# Designing a minibinder for a Glossina phosphatase

The target is the low molecular weight phosphotyrosine protein phosphatase from Glossina.

Target sequence: MAKKILMVCLGNTCRSPIAEAVMLEILKKAGLSENWHVDSAAIADWNVNCPPEPRALRTMAKHGLSYSNQGRQIQEVDFQEFDYIFGMDKSNVNHLERLAPKNCKAKILLLGDFGLPKNERIIIDPYFDHDDAGFEKAYQQSVIACEAFLKNVLFKK

Starting binder: PPEIRTPSGRRATRREYRAEADRLRAQARGIKDRAQAVLDESEARGFSPEHLRALRRHRDEFRRVRDELLAVEAGYAAL

Nothing here is measured in a lab: every structure and every outcome is a computed prediction.

## 1. Binder position 39

Does methionine in place of Leu39 reduce the binder's predicted affinity?

Result: No, predicted affinity seems to increase, and this variant becomes the running best. From the binder's first helix, either side chain only brushes the target's Leu10, Ile43 and His95. Binder Gln36, however, gains a hydrogen bond to target His95, so the flexible methionine may let its neighbours settle better.

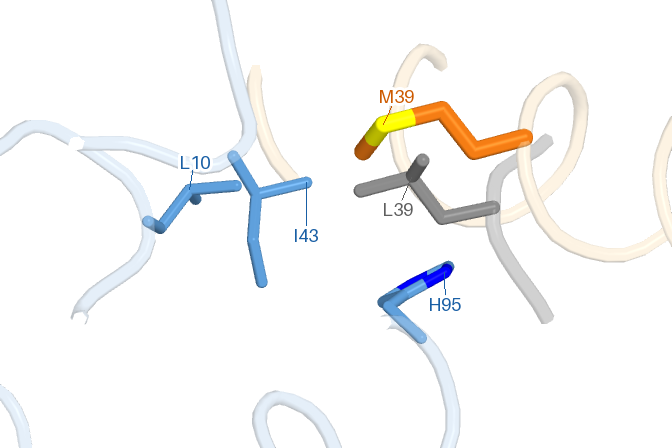
Methionine (orange) in place of Leu39 (gray), with target Leu10, Ile43 and His95 (blue). Here and below, any dashes link polar atoms that lie close in one sampled model; the text follows the consensus of the predictions, so the two can differ.

## 2. Binder position 18

With leucine in place of Arg18, would you say the binder is predicted to attach better?

Result: No, it is predicted to attach less well, so Arg18 stays. This first-helix arginine grazes target His130, while leucine makes no lasting contact. Elsewhere, binder Met39 settles against target His95, but binder Glu73 comes near target Glu53, and repulsion between these acids may contribute.

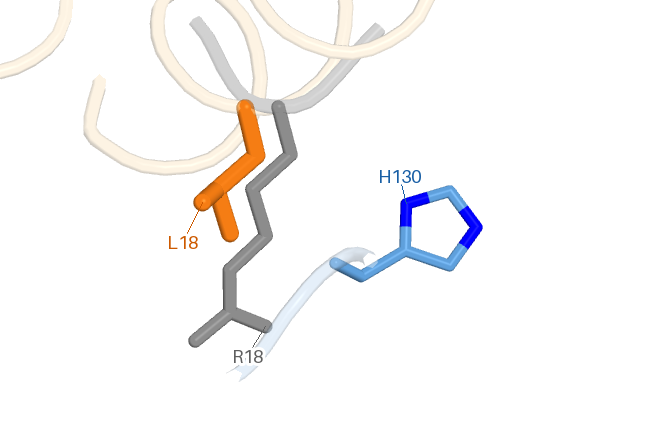
Leucine in place of Arg18, with target His130.

## 3. Binder positions 44 and 62

Do arginine in place of Ala44 and tryptophan in place of Phe62 compromise predicted binding?

Result: No, they are a predicted improvement, and both are kept. On the first helix, Arg44 rests against target Arg98, which alanine hardly reaches. On the second, Trp62 retains phenylalanine's contacts with target Trp46 and Tyr127, and adds target Phe128 and a hydrogen bond to target Asn47. Tryptophan offers a larger ring and an NH donor, though either change could account for the gain.

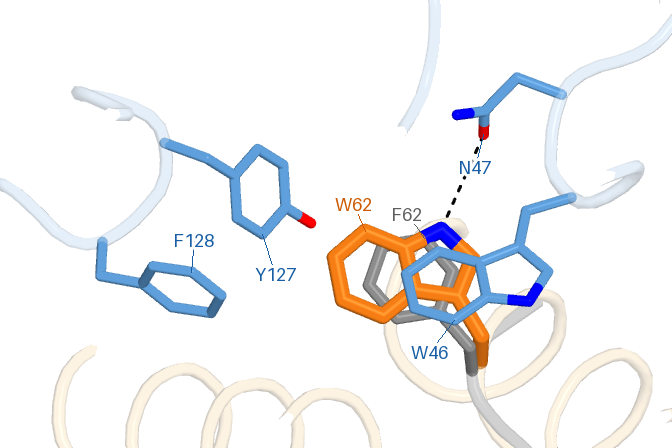
Tryptophan in place of Phe62, with target Trp46, Asn47, Tyr127 and Phe128.

## 4. Binder position 1

In your opinion, does glutamine in place of Pro1 push predicted affinity up or down?

Result: Neither direction, the prediction suggests, and the running best stands. At the tip of the chain, neither residue holds a contact with the target. A hydrogen bond from binder Asp40 to target His95 disappears at no apparent cost.

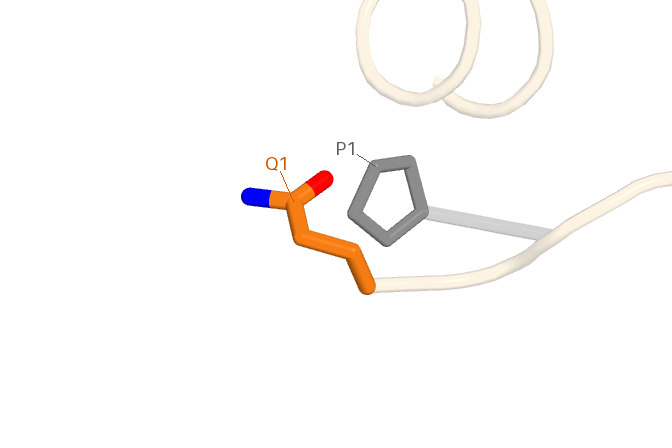
Glutamine in place of Pro1, with no target residue close enough to draw.

## 5. Binder positions 62 and 63

Up, down or flat: where does predicted binding go with phenylalanine in place of Trp62 and tyrosine in place of Arg63?

Result: Down, as modelled, and neither change is kept. Arg63 lies against target Trp46 and hydrogen-bonds to the target backbone at Asp45 and Trp46. In the variant the binder sits differently: Tyr63 bonds to target Glu53 and touches target Tyr127, while Phe62 meets target Phe128 and Asp129. Losing the hold on the target's Asp45 to Asn47 loop is a plausible cause, and both positions share in that loss.

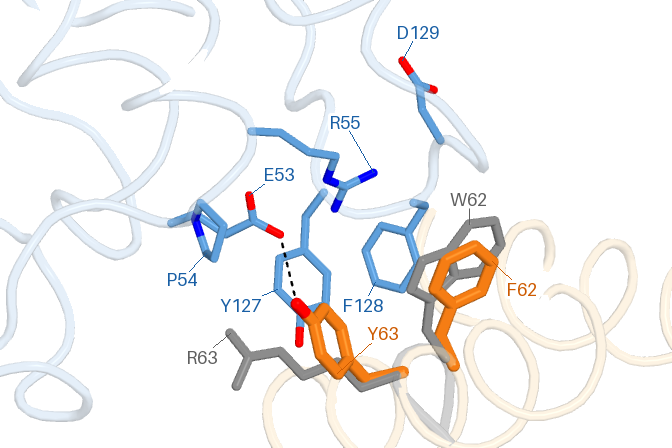
Phenylalanine in place of Trp62 and tyrosine in place of Arg63, the old binder laid onto the new pose, with target Glu53, Tyr127, Phe128 and Asp129.

## 6. Binder position 39

Does phenylalanine in place of Met39 reduce predicted affinity?

Result: Yes, predicted affinity seems to decrease, so Met39 stays. In the running best, methionine now nestles against target Ile43 and His95. Phenylalanine keeps only the histidine, with which binder Asp40 loses its hydrogen bond and binder Glu43 its packing. Since leucine also fares worse than methionine, the site may prefer a slender, flexible chain.

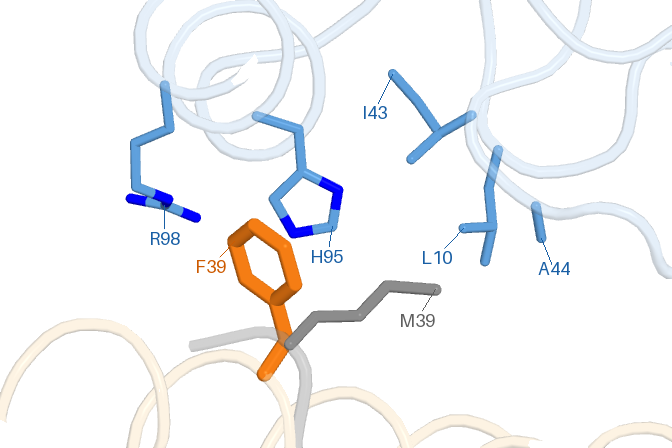
Phenylalanine in place of Met39, with target Leu10, Ile43, Ala44, His95 and Arg98.

## 7. Binder positions 29 and 70

With histidine in place of Arg29 and tyrosine in place of Leu70, is the binder expected to attach better?

Result: No, it is predicted to attach far less well, and both changes are dropped. In the running best, Arg29 on the first helix leans on target Phe128, and Leu70 on the second meets target Pro54. The variant cannot be placed reliably, so its contacts offer no explanation. Histidine may be too short or tyrosine too bulky.

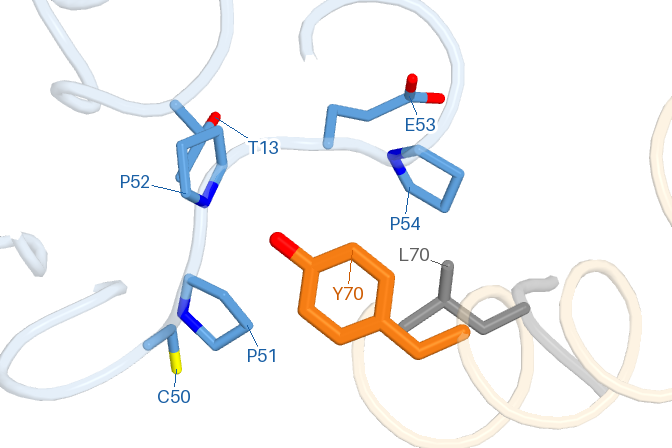
Tyrosine in place of Leu70, with target Thr13 and Cys50 through Pro54.

## 8. Binder positions 36 and 47

Do glutamate in place of Gln36 and tyrosine in place of Phe47 compromise predicted binding relative to the running best?

Result: No, predicted binding improves, and both join the running best. Glu36 retains glutamine's hydrogen bonds to target Ser91 and His95 and adds packing against target Leu10. Tyr47, in the binder's connecting loop, skims target Leu99, where phenylalanine has no stable contact. Binder Asp40 loses its bond to target His95. A charged acceptor at position 36 may make stronger hydrogen bonds, but the two changes are not separated.

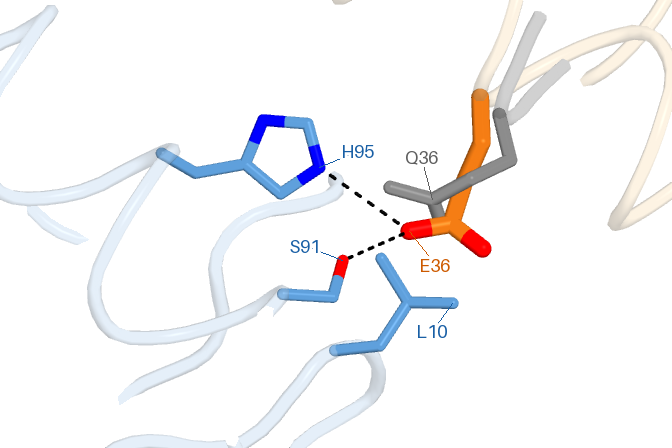
Glutamate in place of Gln36, with target Leu10, Ser91 and His95.

## 9. Binder positions 32 and 70

Which way do you think valine in place of Lys32 and isoleucine in place of Leu70 push predicted affinity?

Result: Far down, by prediction, and neither is kept. The long chain of Lys32 reaches from the first helix to target Leu10, Trp46 and Phe128, while Leu70 covers target Pro54. No trustworthy arrangement emerges for the variant. Valine lacks lysine's reach, and both new residues branch next to the backbone, which helices tend to disfavor; either change could be responsible.

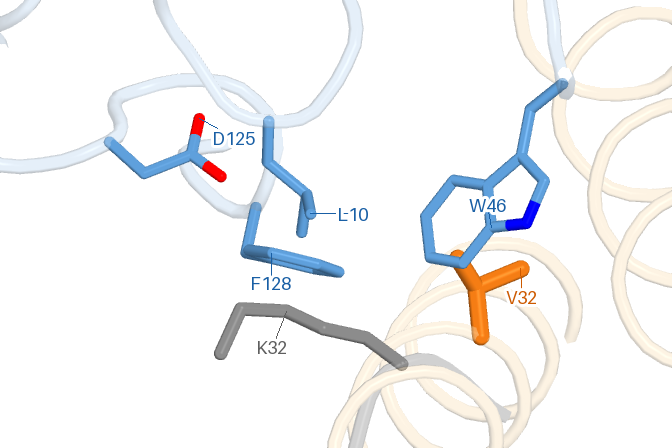
Valine in place of Lys32, laid onto the earlier design's pose, with target Leu10, Trp46, Asp125 and Phe128.

## 10. Binder position 63

Up, down or flat: how does methionine in place of Arg63 affect predicted binding?

Result: Predicted binding goes down, and Arg63 stays. Methionine cannot donate arginine's hydrogen bonds to the target backbone at Asp45 and Trp46, and it only grazes that tryptophan. The binder shifts, its Arg25 losing packing with target Asp129 and its Glu36 a bond to target His95. With the tyrosine variant, this suggests that Arg63 helps fix the binder's position.

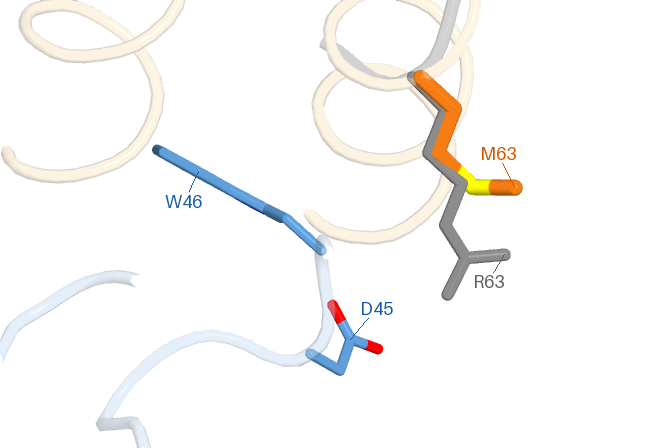
Methionine in place of Arg63, with target Asp45 and Trp46.

## 11. Binder position 73

Does methionine in place of Glu73 reduce predicted affinity?

Result: No, predicted affinity seems steady, and the running best is unchanged. At this spot late in the second helix, neither side chain engages the target consistently, which may be why removing the charge matters little.

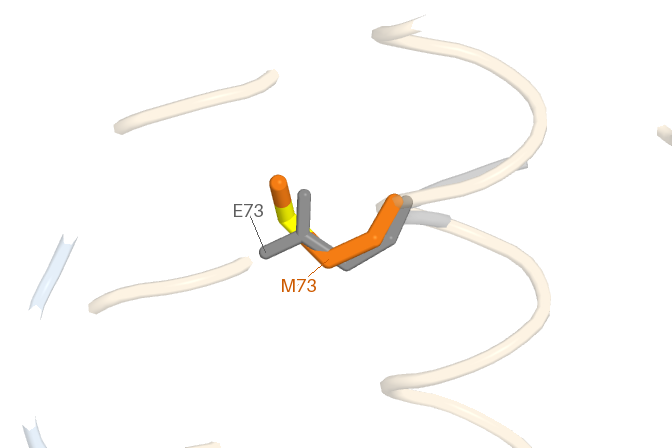
Methionine in place of Glu73, with no target residue near enough to show.

## 12. Binder position 36

With aspartate in place of Glu36, would you say the modelled binder attaches better?

Result: No, it is predicted to attach less well, so Glu36 remains. Aspartate has the same charge but is one carbon shorter. It loses the hydrogen bonds to target Ser91 and His95 and scarcely reaches target Leu10, while binder Arg63 stops packing against target Trp46. Glutamine and glutamate both make those bonds, so length appears to matter.

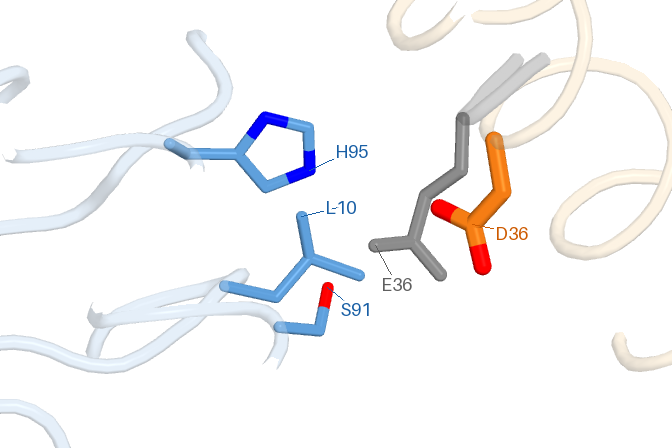
Aspartate in place of Glu36, with target Leu10, Ser91 and His95.

## 13. Binder position 66

Does tryptophan in place of Arg66 compromise predicted binding?

Result: Yes, predicted binding suffers greatly, and Arg66 stays. From the second helix, arginine hydrogen-bonds to target Asn47 and the backbone of target Trp46. The variant's placement is too uncertain to read contacts from, but a bulky, rigid ring probably cannot reproduce those bonds and may crowd the loop.

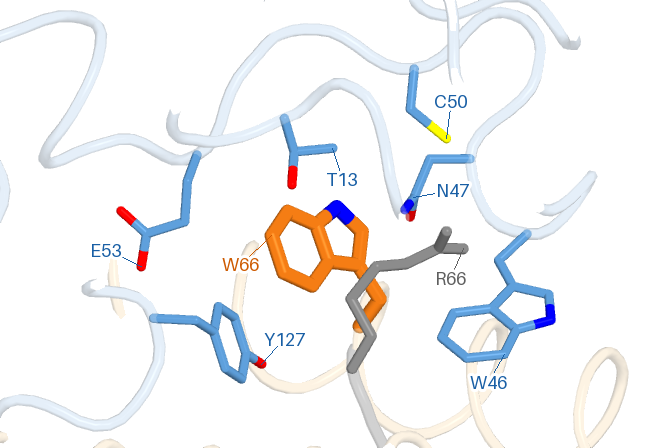
Tryptophan in place of Arg66, with target Thr13, Trp46, Asn47, Cys50, Glu53 and Tyr127.

## 14. Binder positions 68 and 77

In your view, do alanine in place of Glu68 and aspartate in place of Ala77 push predicted affinity up or down?

Result: Predicted affinity seems to move in neither direction, and neither change is kept. Together they move a negative charge along the second helix, between positions with no lasting target contact before or after.

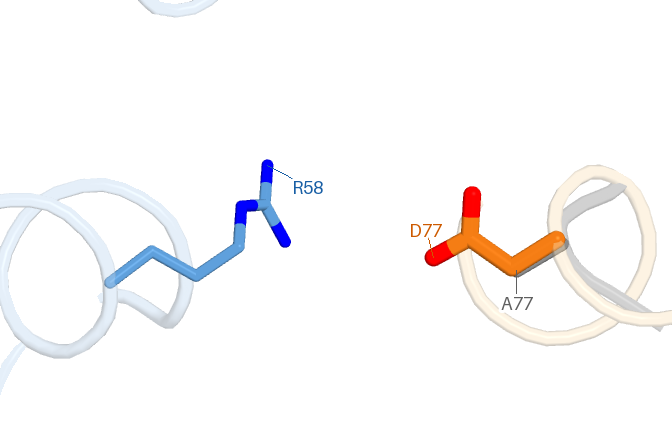
Aspartate in place of Ala77, with target Arg58.

## 15. Binder positions 25 and 29

Up, down or flat: where does predicted binding go with phenylalanine in place of Arg25 and leucine in place of Arg29?

Result: Down, as computed, so both arginines stay. Arg25 lies along target Phe128, Asp129 and His130 and hydrogen-bonds to that aspartate's backbone. Phe25 keeps only the histidine, Leu29 loses target Phe128, and the binder docks differently. Removing the positive charge near target Arg55 apparently does not make up for these losses, though each change's share is unknown.

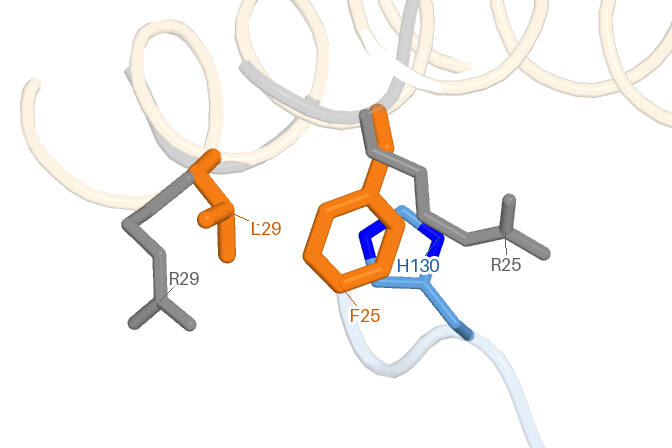
Phenylalanine in place of Arg25 and leucine in place of Arg29, the old binder laid onto the new pose, with target His130.

## 16. Binder position 68

Does alanine in place of Glu68, on its own, reduce predicted affinity?

Result: No, predicted affinity seems steady, and the running best stands. Neither residue keeps contact with the target. Binder Met39 loses its packing against target His95 without evident effect.

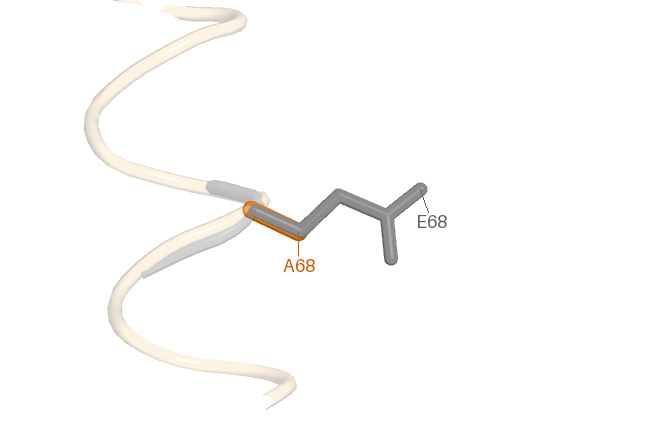
Alanine in place of Glu68, with no target residue within drawing range.

## What this target wants from a binder

The overall best is variant 8, predicted to bind far better than the start, with a confidently modelled interface. It carries Glu36, Met39, Arg44, Tyr47 and Trp62.

Its sequence: PPEIRTPSGRRATRREYRAEADRLRAQARGIKDRAEAVMDESERRGYSPEHLRALRRHRDEWRRVRDELLAVEAGYAAL

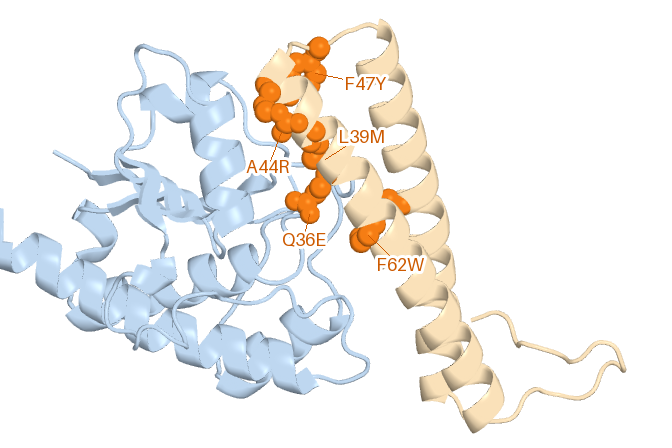
The whole final complex, with the target pale blue, the binder pale orange and the changed side chains as orange spheres.

The predictions favor a second helix that grips the target's Asp45 to Asn47 loop. Binder Arg63 and Arg66 donate hydrogen bonds to its backbone, and replacing either with a hydrophobic residue lowers predicted binding. Binder Trp62 meets the target's Trp46, Tyr127 and Phe128, although its benefit is never isolated. Binder Arg59, never varied, forms a salt bridge with target Asp45.

On the first helix, they favor glutamate at position 36, long enough to reach target Ser91 and His95, and flexible methionine at 39. Binder Asp40 and Glu43 pair with target Arg98, while the long chains of binder Arg25, Arg29 and Lys32 gather around target Phe128. Those basic residues, like binder Leu70 against target Pro54, look worth keeping, though the evidence comes only from paired changes.

The changes tried at binder positions 1, 68, 73 and 77 make little predicted difference. What the predictions advise avoiding is a shorter side chain at 36, a rigid ring at 39, and the loss of the arginines that bond to the target's backbone.